Nanobody substitutions against a ChrR-like cupin domain-containing protein

The target is a ChrR-like cupin domain-containing protein from Alcaligenaceae: MEENTMGHGIAGGTGLAARNEAPELIRALDRDDERCWVPLAPGAWFYPMAFDVRNGVWHSVFRVAPGAQLPTHYHLGRVVGCTLRGRWHYRERDWEHRPGSYLLEVPGDSHTFEVIGEETVELFTVNEGGFLLLDERGDVTGITDVLLRLEQARAHYERVGLGRAAIDSLIR

Starting nanobody, numbered sequentially along the chain: EVQLVESGGGLVQAGGSLRLSCAASGSTFNRFEMGWYRQAPGKQRVVVASITFSGIGMYSNSVKGRFTISRDNAKNTVYLQMNSLKPEDTAVYYCWLLGSNGRSYWGQGTQVTVSS

Folding the sequences together gives this model.
Amino acid sequence: MEENTMGHGIAGGTGLAARNEAPELIRALDRDDERCWVPLAPGAWFYPMAFDVRNGVWHSVFRVAPGAQLPTHYHLGRVVGCTLRGRWHYRERDWEHRPGSYLLEVPGDSHTFEVIGEETVELFTVNEGGFLLLDERGDVTGITDVLLRLEQARAHYERVGLGRAAIDSLIR
Amino acid sequence: EVQLVESGGGLVQAGGSLRLSCAASGSTFNRFEMGWYRQAPGKQRVVVASITFSGIGMYSNSVKGRFTISRDNAKNTVYLQMNSLKPEDTAVYYCWLLGSNGRSYWGQGTQVTVSS
Repeated sequence: MEENTMGHGIAGGTGLAARNEAPELIRALDRDDERCWVPLAPGAWFYPMAFDVRNGVWHSVFRVAPGAQLPTHYHLGRVVGCTLRGRWHYRERDWEHRPGSYLLEVPGDSHTFEVIGEETVELFTVNEGGFLLLDERGDVTGITDVLLRLEQARAHYERVGLGRAAIDSLIR
Repeated sequence: EVQLVESGGGLVQAGGSLRLSCAASGSTFNRFEMGWYRQAPGKQRVVVASITFSGIGMYSNSVKGRFTISRDNAKNTVYLQMNSLKPEDTAVYYCWLLGSNGRSYWGQGTQVTVSS
């Protein structure tokens, strides 16, 4: 058994070949296959991209139709995002996002998502840690985290015939 | 061009029921989502219920348990069964369709009035 290969430090850098056996994750946004969009509320869905369950992080495209009534939420972690389609803002802010807008949010702020205009918004996000849902009084009514999103995606994909395995392949 | 035609609105006593219908025509969209919005006097138009092409319905908290959304894909028609109606449900109800181009399409609206 050759467990020690005599300092196989690769001159010229070839010894840095990837040895992580977990597969790379490549996933297209098939925006027109409605089965792939997991409903969350009237006028709100997500398209799962990755479930990094060990770190409590999920990646998805969040889709929101005009007039959707989304609860105020309080982020427990960082959010990184990029707007792919539509215009939107947080009600608490006077700046707006458009296709190409980059978003970096720090934890500890509460805000309320709102679509501007008549075009549905699609926003790619990486959500770390999760968020609390708040009512009008500021009381916590719920929590969203990677495990809830994973179970929502599993249940939906099973129901629509895409299969749970398609979701489980997105776990990292 | 997508056209949405609503029917079934009217005047009803509190506690009563109505069934709204909306037929879509002129659409070439496959596997589109549909729903119902409402606009009360002086208020924004807000979503009430939506339904995926595969039949999964979602509801706002104000109507959950009282309203049921359904669709007939062969007829491109969406329905809203409205039970246990309250005066607060008084509004113009709009049929809605989400096209694959990401745009929302709206019907002309049908008035629902719930008397106390």

All structures and binding effects here are computed predictions, not experimental findings.

The first design is I56V/L98G/S104D. Predicted verdict: a large loss. In the starting baseline, binder Ile56 in CDR2 lies against target Arg159. In CDR3, Leu98 rests on target Trp45, while Ser104 only grazes the target. The variant cannot be placed reliably. Trimming two hydrophobic side chains may be the cause, though the substitutions cannot be separated. The baseline stays.

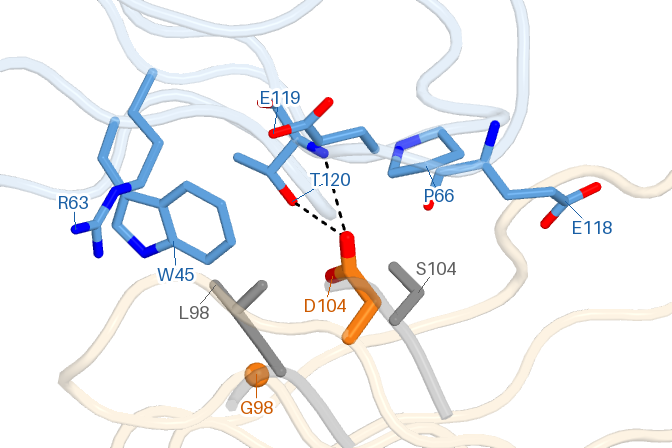
S104D and L98G near target Trp45, Pro66, Glu118 and Thr120, with old side chains gray, new ones orange and target residues blue. Here and below, any dashes link polar atoms that lie close in one sampled model; the description keeps to bonds found in a majority of the models.

For the binder in complex with the target, Y59L is predicted to enhance affinity. This CDR2 position only brushes target Pro42, as either tyrosine or leucine, so its own contacts do not explain the gain. Elsewhere, target Glu34 gains packing from binder Arg31 and a hydrogen bond from binder Ser54, while binder Glu33 and Trp106 lose their hydrogen bonds to target Trp45 and Glu118. Y59L enters the baseline.

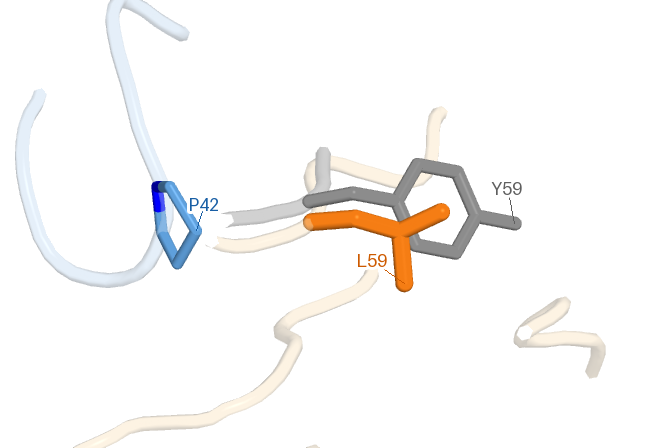
Y59L beside target Pro42.

E33A/M58A/G99K is expected to benefit binding relative to the baseline. Binder Glu33 in CDR1 sits close to the like charge of target Glu34, and alanine removes that charge while still touching target Trp45. Binder Ala58 keeps methionine's contact with target Ala41 and Pro42 but gives up Pro39 and Leu40. Position 99 has no steady partner before or after. Binder Phe32 now settles against target Glu34, Trp37 and Trp45, and binder Arg31 leaves both its salt bridge with target Glu34 and the like charge of target Arg35. Relief of repulsion plausibly helps, but no substitution is isolated. All three carry forward.

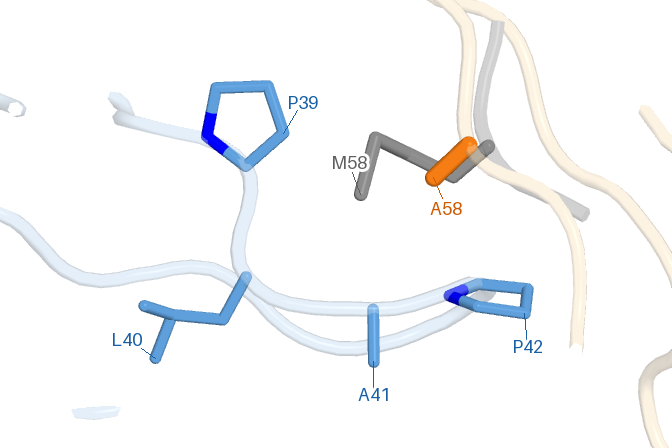
M58A beside target Pro39, Leu40, Ala41 and Pro42.

Computed against the baseline, I56V/S100K/G102D is strongly negative for binding. Baseline Ile56 nestles among target Pro39, His156, Arg159 and Val160. In CDR3, Ser100 hydrogen-bonds to target Asp32, and the Gly102 backbone to target Thr120. No dependable complex emerges for the variant. Valine may underfill its site, and the larger residues may disturb the closely fitted loop. None is kept.

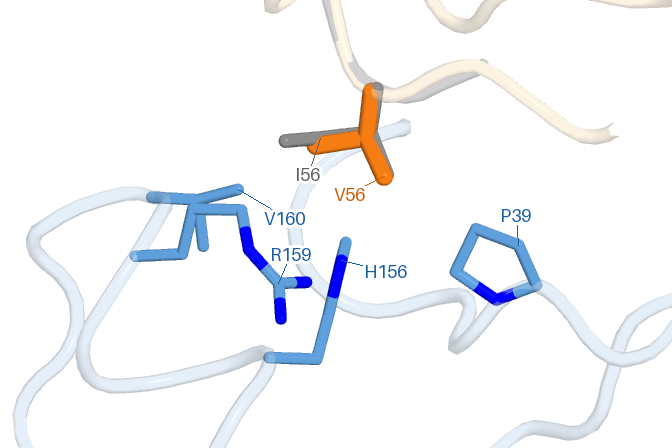
I56V among target Pro39, His156, Arg159 and Val160.

If the binder acquires S54H/A58W/N101D, the complex is predicted to be much less stable. Binder His54 trades serine's hydrogen bonds to target Glu34 for contact with target Arg35. Binder Trp58 adds a hydrogen bond to the target Leu40 backbone, and binder Asp101 keeps the backbone bond to target Arg85. However, binder Thr52 loses its bond to target Glu34 and binder Ile56 leaves target Pro39, suggesting that extra bulk unseats CDR2. The baseline stands.

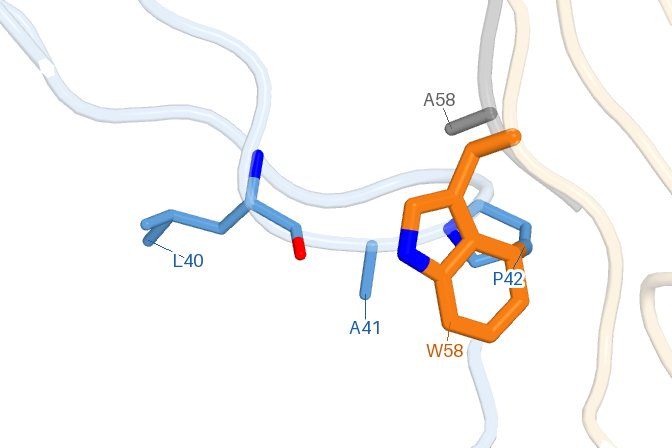
A58W beside target Leu40, Ala41 and Pro42.

Next is F32W/S50D/G102D. Predicted verdict: a large loss. Binder Phe32 fits among target Glu34, Trp37, Trp45 and Arg63, whereas tryptophan only skims Glu34, perhaps being too large for the site. Binder Asp50 retains serine's contacts with target Pro42 and Gly43. Binder Asp102 forms a salt bridge with target Arg85 in place of glycine's backbone bonds to target Thr120. The new charge pair does not rescue the design, which is dropped.

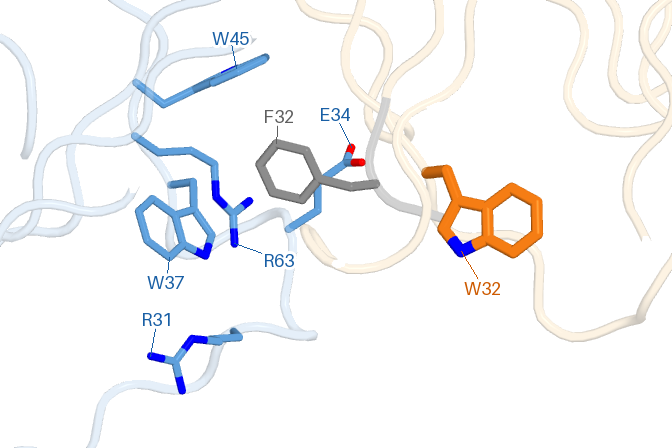
F32W near target Glu34, Trp37, Trp45 and Arg63.

In the modelled complex, S50G/S54D/A58G is a strongly affinity-reducing change. Baseline Ser50 and Ala58 both lie against target Pro42, and binder Ser54 hydrogen-bonds to target Glu34. The variant's placement is uncertain. Aspartate would likely repel that glutamate, while the glycines remove packing and may loosen CDR2. The baseline is unchanged.

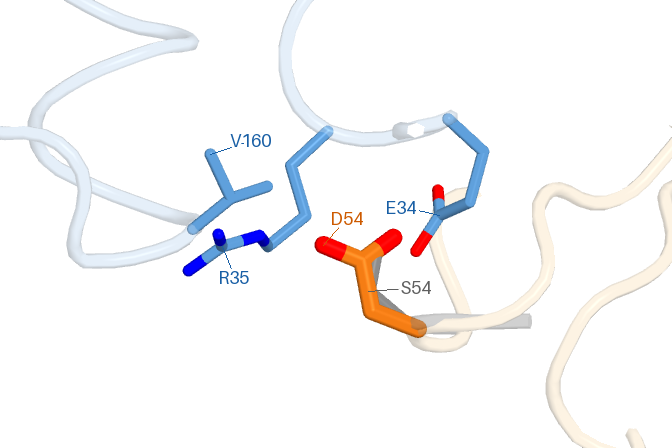
S54D, with the variant laid onto the earlier design's pose, near target Glu34, Arg35 and Val160.

Relative to the baseline, L98Q is expected to be about neutral for binding. Leucine's packing against target Trp45 gives way to glutamine hydrogen bonds with target Arg63 and Thr120, and the backbones of binder Lys99 and Ser100 also engage that arginine. In exchange, binder Ser100 loses its bond to target Arg85, and binder Gly102 its bond to the target Thr120 backbone. Gains and losses seem to cancel, and the baseline keeps leucine.

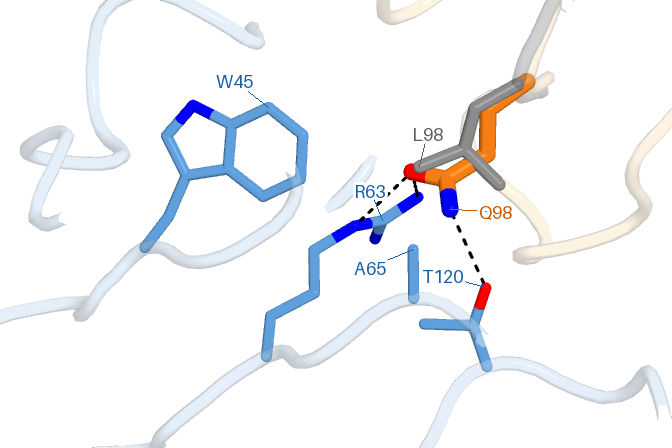
L98Q among target Trp45, Arg63, Ala65 and Thr120.

The computed outcome for T52I/L59S/L98I against the baseline is negative for binding. Binder Ile52 still touches target Glu34 and Trp45 but lacks the hydroxyl with which threonine can bond to the glutamate. Binder Ser54 also loses its backbone bond there. Binder position 98 shifts from target Trp45 to Thr120, and position 59 remains peripheral. Poorer hydrogen bonding around target Glu34 may contribute. Nothing carries forward.

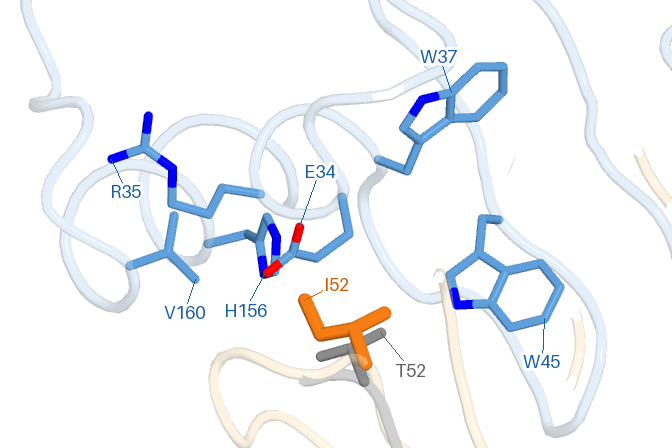
T52I near target Glu34, Arg35, Trp37 and Trp45.

Should the binder acquire G102P, the modelled complex becomes far less stable. Baseline Gly102 hydrogen-bonds through its backbone to target Thr120, and with proline no reliable binding arrangement appears. Proline has no amide hydrogen and restricts backbone angles, either of which could break that pairing. Here the loss belongs to a single substitution, and glycine stays.

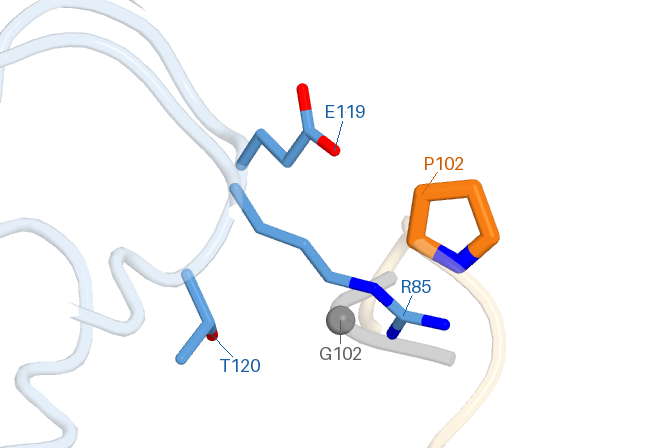
G102P near target Arg85, Glu119 and Thr120.

Next is T28I/F53R/N101S. Predicted verdict: about neutral. Binder position 28 has no lasting target contact either way. Binder Arg53 lies against target Glu34 as phenylalanine does, and binder Ser101 preserves the backbone bond to target Arg85, although neighbouring Ser100 loses its own. These contacts appear to depend little on side-chain identity. The baseline is retained.

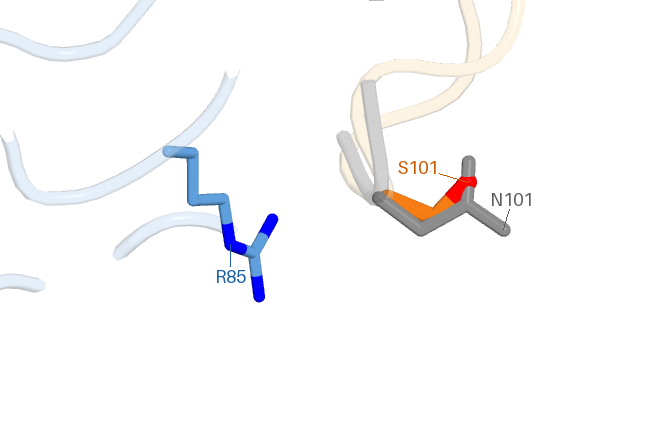
N101S beside target Arg85.

For the bound nanobody, R31E/G57A/L98Q is a predicted affinity-enhancing change. Binder Gln98 again exchanges packing against target Trp45 for hydrogen bonds to target Arg63 and Thr120, and the adjacent CDR3 backbone again engages the arginine. Binder Trp106 gains contact with target Pro66. Since L98Q alone is about neutral, the gain seems to require R31E, G57A or both, possibly together with the glutamine. Neither position touches the target steadily, so the contacts leave the reason open. All three join the baseline.

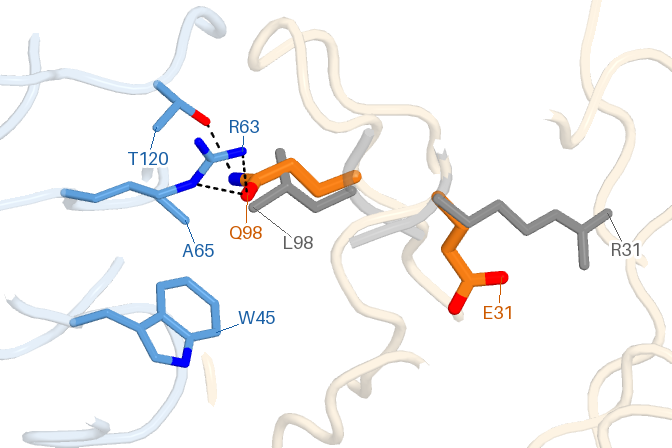
L98Q and R31E, shown with target Trp45, Arg63, Ala65 and Thr120.

F53Y/S100G/G102V is expected to be highly detrimental to binding relative to the baseline. Binder Tyr53 loses phenylalanine's contact with target Glu34, and binder Gly100 loses the hydrogen bonds to target Asp32 and Arg63. Binder Val102 leans on target Arg85 instead of bonding to Thr120. The salt bridge from framework Arg45 to target Glu118 also goes, suggesting a disturbance beyond the loops. The design is set aside.

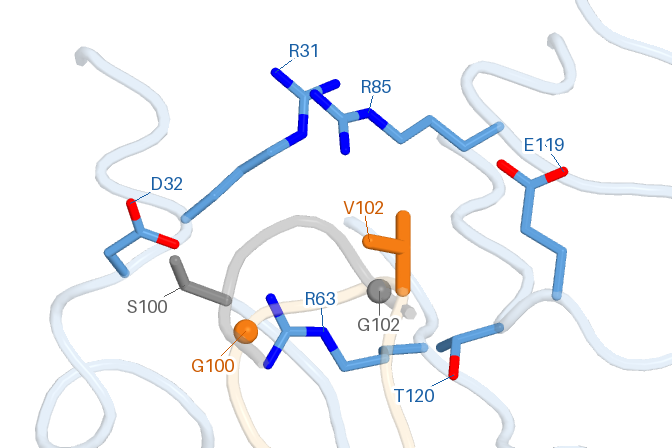
G102V and S100G near target Asp32, Arg63, Arg85 and Thr120.

Computed against the baseline, F32S/I56L/L59W comes out strongly negative for binding. The variant has no trustworthy placement. Serine removes the binder ring that meets target Trp37 and Trp45, and leucine changes the branching that fits against target Pro39 and Val160. Either could matter, as could added bulk at the binder's peripheral position 59. The baseline holds.

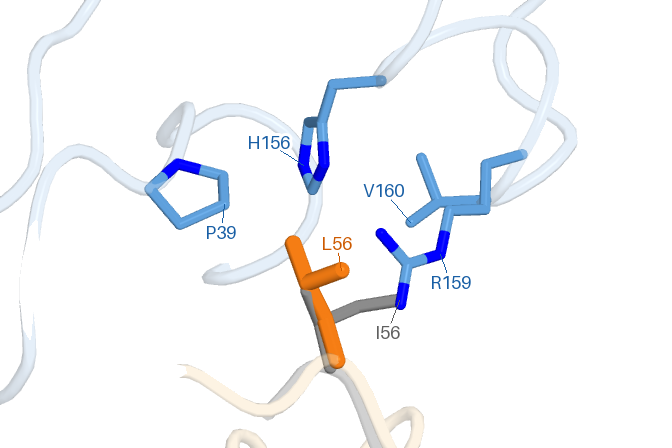
I56L, with the variant laid onto the earlier design's pose, among target Pro39, His156, Arg159 and Val160.

Assuming the binder acquires Q98G, the complex is predicted to be far less stable. Glutamine's hydrogen bonds to target Arg63 and Thr120 vanish, glycine scarcely reaches target Trp45, and the binder sits differently on the target. Because both leucine and glutamine serve here, the position probably needs a side chain to fill the space or steady CDR3. Glutamine stays.

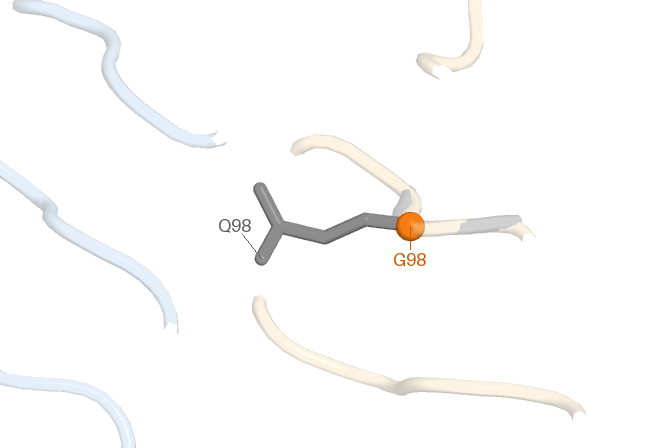
Q98G, with the old binder laid onto the new pose and no target residue close enough to draw.

Next is F32M/K99Y/S100Y. Predicted verdict: a large loss. Baseline Phe32 lies against target Trp37 and Trp45, the backbones of binder Lys99 and Ser100 bond to target Arg63, and the serine also bonds to target Asp32. The variant cannot be positioned with confidence. Methionine may replace the flat ring poorly, and the tyrosines may crowd CDR3. None is adopted.

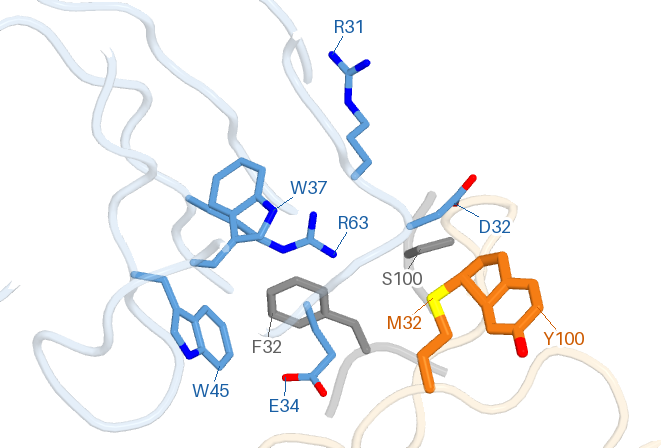
S100Y and F32M, with the variant laid onto the earlier design's pose, near target Asp32, Trp37, Trp45 and Arg63.

The best design overall carries R31E/E33A/G57A/M58A/Y59L/L98Q/G99K. It is predicted to bind far better than the start, and its interface is modelled with confidence.

Final sequence: EVQLVESGGGLVQAGGSLRLSCAASGSTFNEFAMGWYRQAPGKQRVVVASITFSGIAALSNSVKGRFTISRDNAKNTVYLQMNSLKPEDTAVYYCWLQKSNGRSYWGQGTQVTVSS

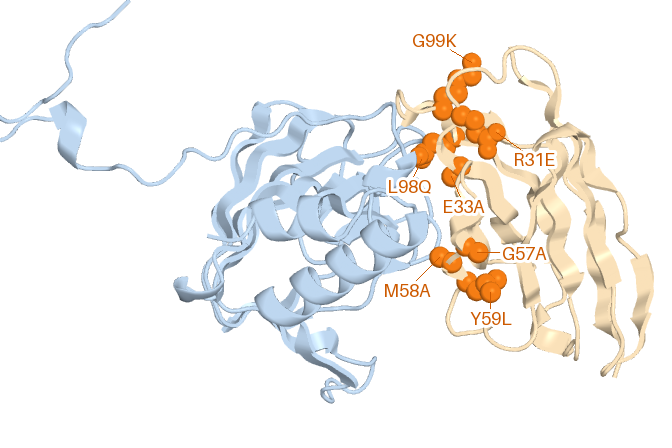
The whole final complex, with the target pale blue, the binder pale orange and side chains that differ from the start as orange spheres.

Against this target, the predictions favor a CDR1 with phenylalanine at 32, fitted against target Glu34, Trp37, Trp45 and Arg63, and a small, uncharged residue at 33. In CDR2 they favor small hydroxyl side chains, with Thr52 and Ser54 bonding to target Glu34 and Ser50 to the target Gly43 backbone. Binder Ile56 supplies branched hydrophobic packing against target Pro39, His156, Arg159 and Val160, and alanine suffices at 58. These preferences are inferred from grouped substitutions.

The evidence is most direct in CDR3, where the predictions favor a substantial side chain at 98, either glutamine for target Arg63 and Thr120 or leucine for target Trp45, and glycine at 102 for backbone bonding to target Thr120. A small, polar Ser100 appears to suit target Asp32. Binder Tyr37, Val46, Val47, Trp96 and Trp106 cover target Ala65 to Gln69, and binder Arg45 pairs with target Glu118, though none of these is tested by substitution. Leucine is favored over tyrosine at binder position 59 despite little contact.

The predictions argue most clearly against glycine at binder position 98 and proline at 102. With less certainty, they disfavor other side chains at 102, replacing Phe32 or Ile56, acidic residues at 33 or 54 beside target Glu34, and bulky residues at 54, 58 or 100.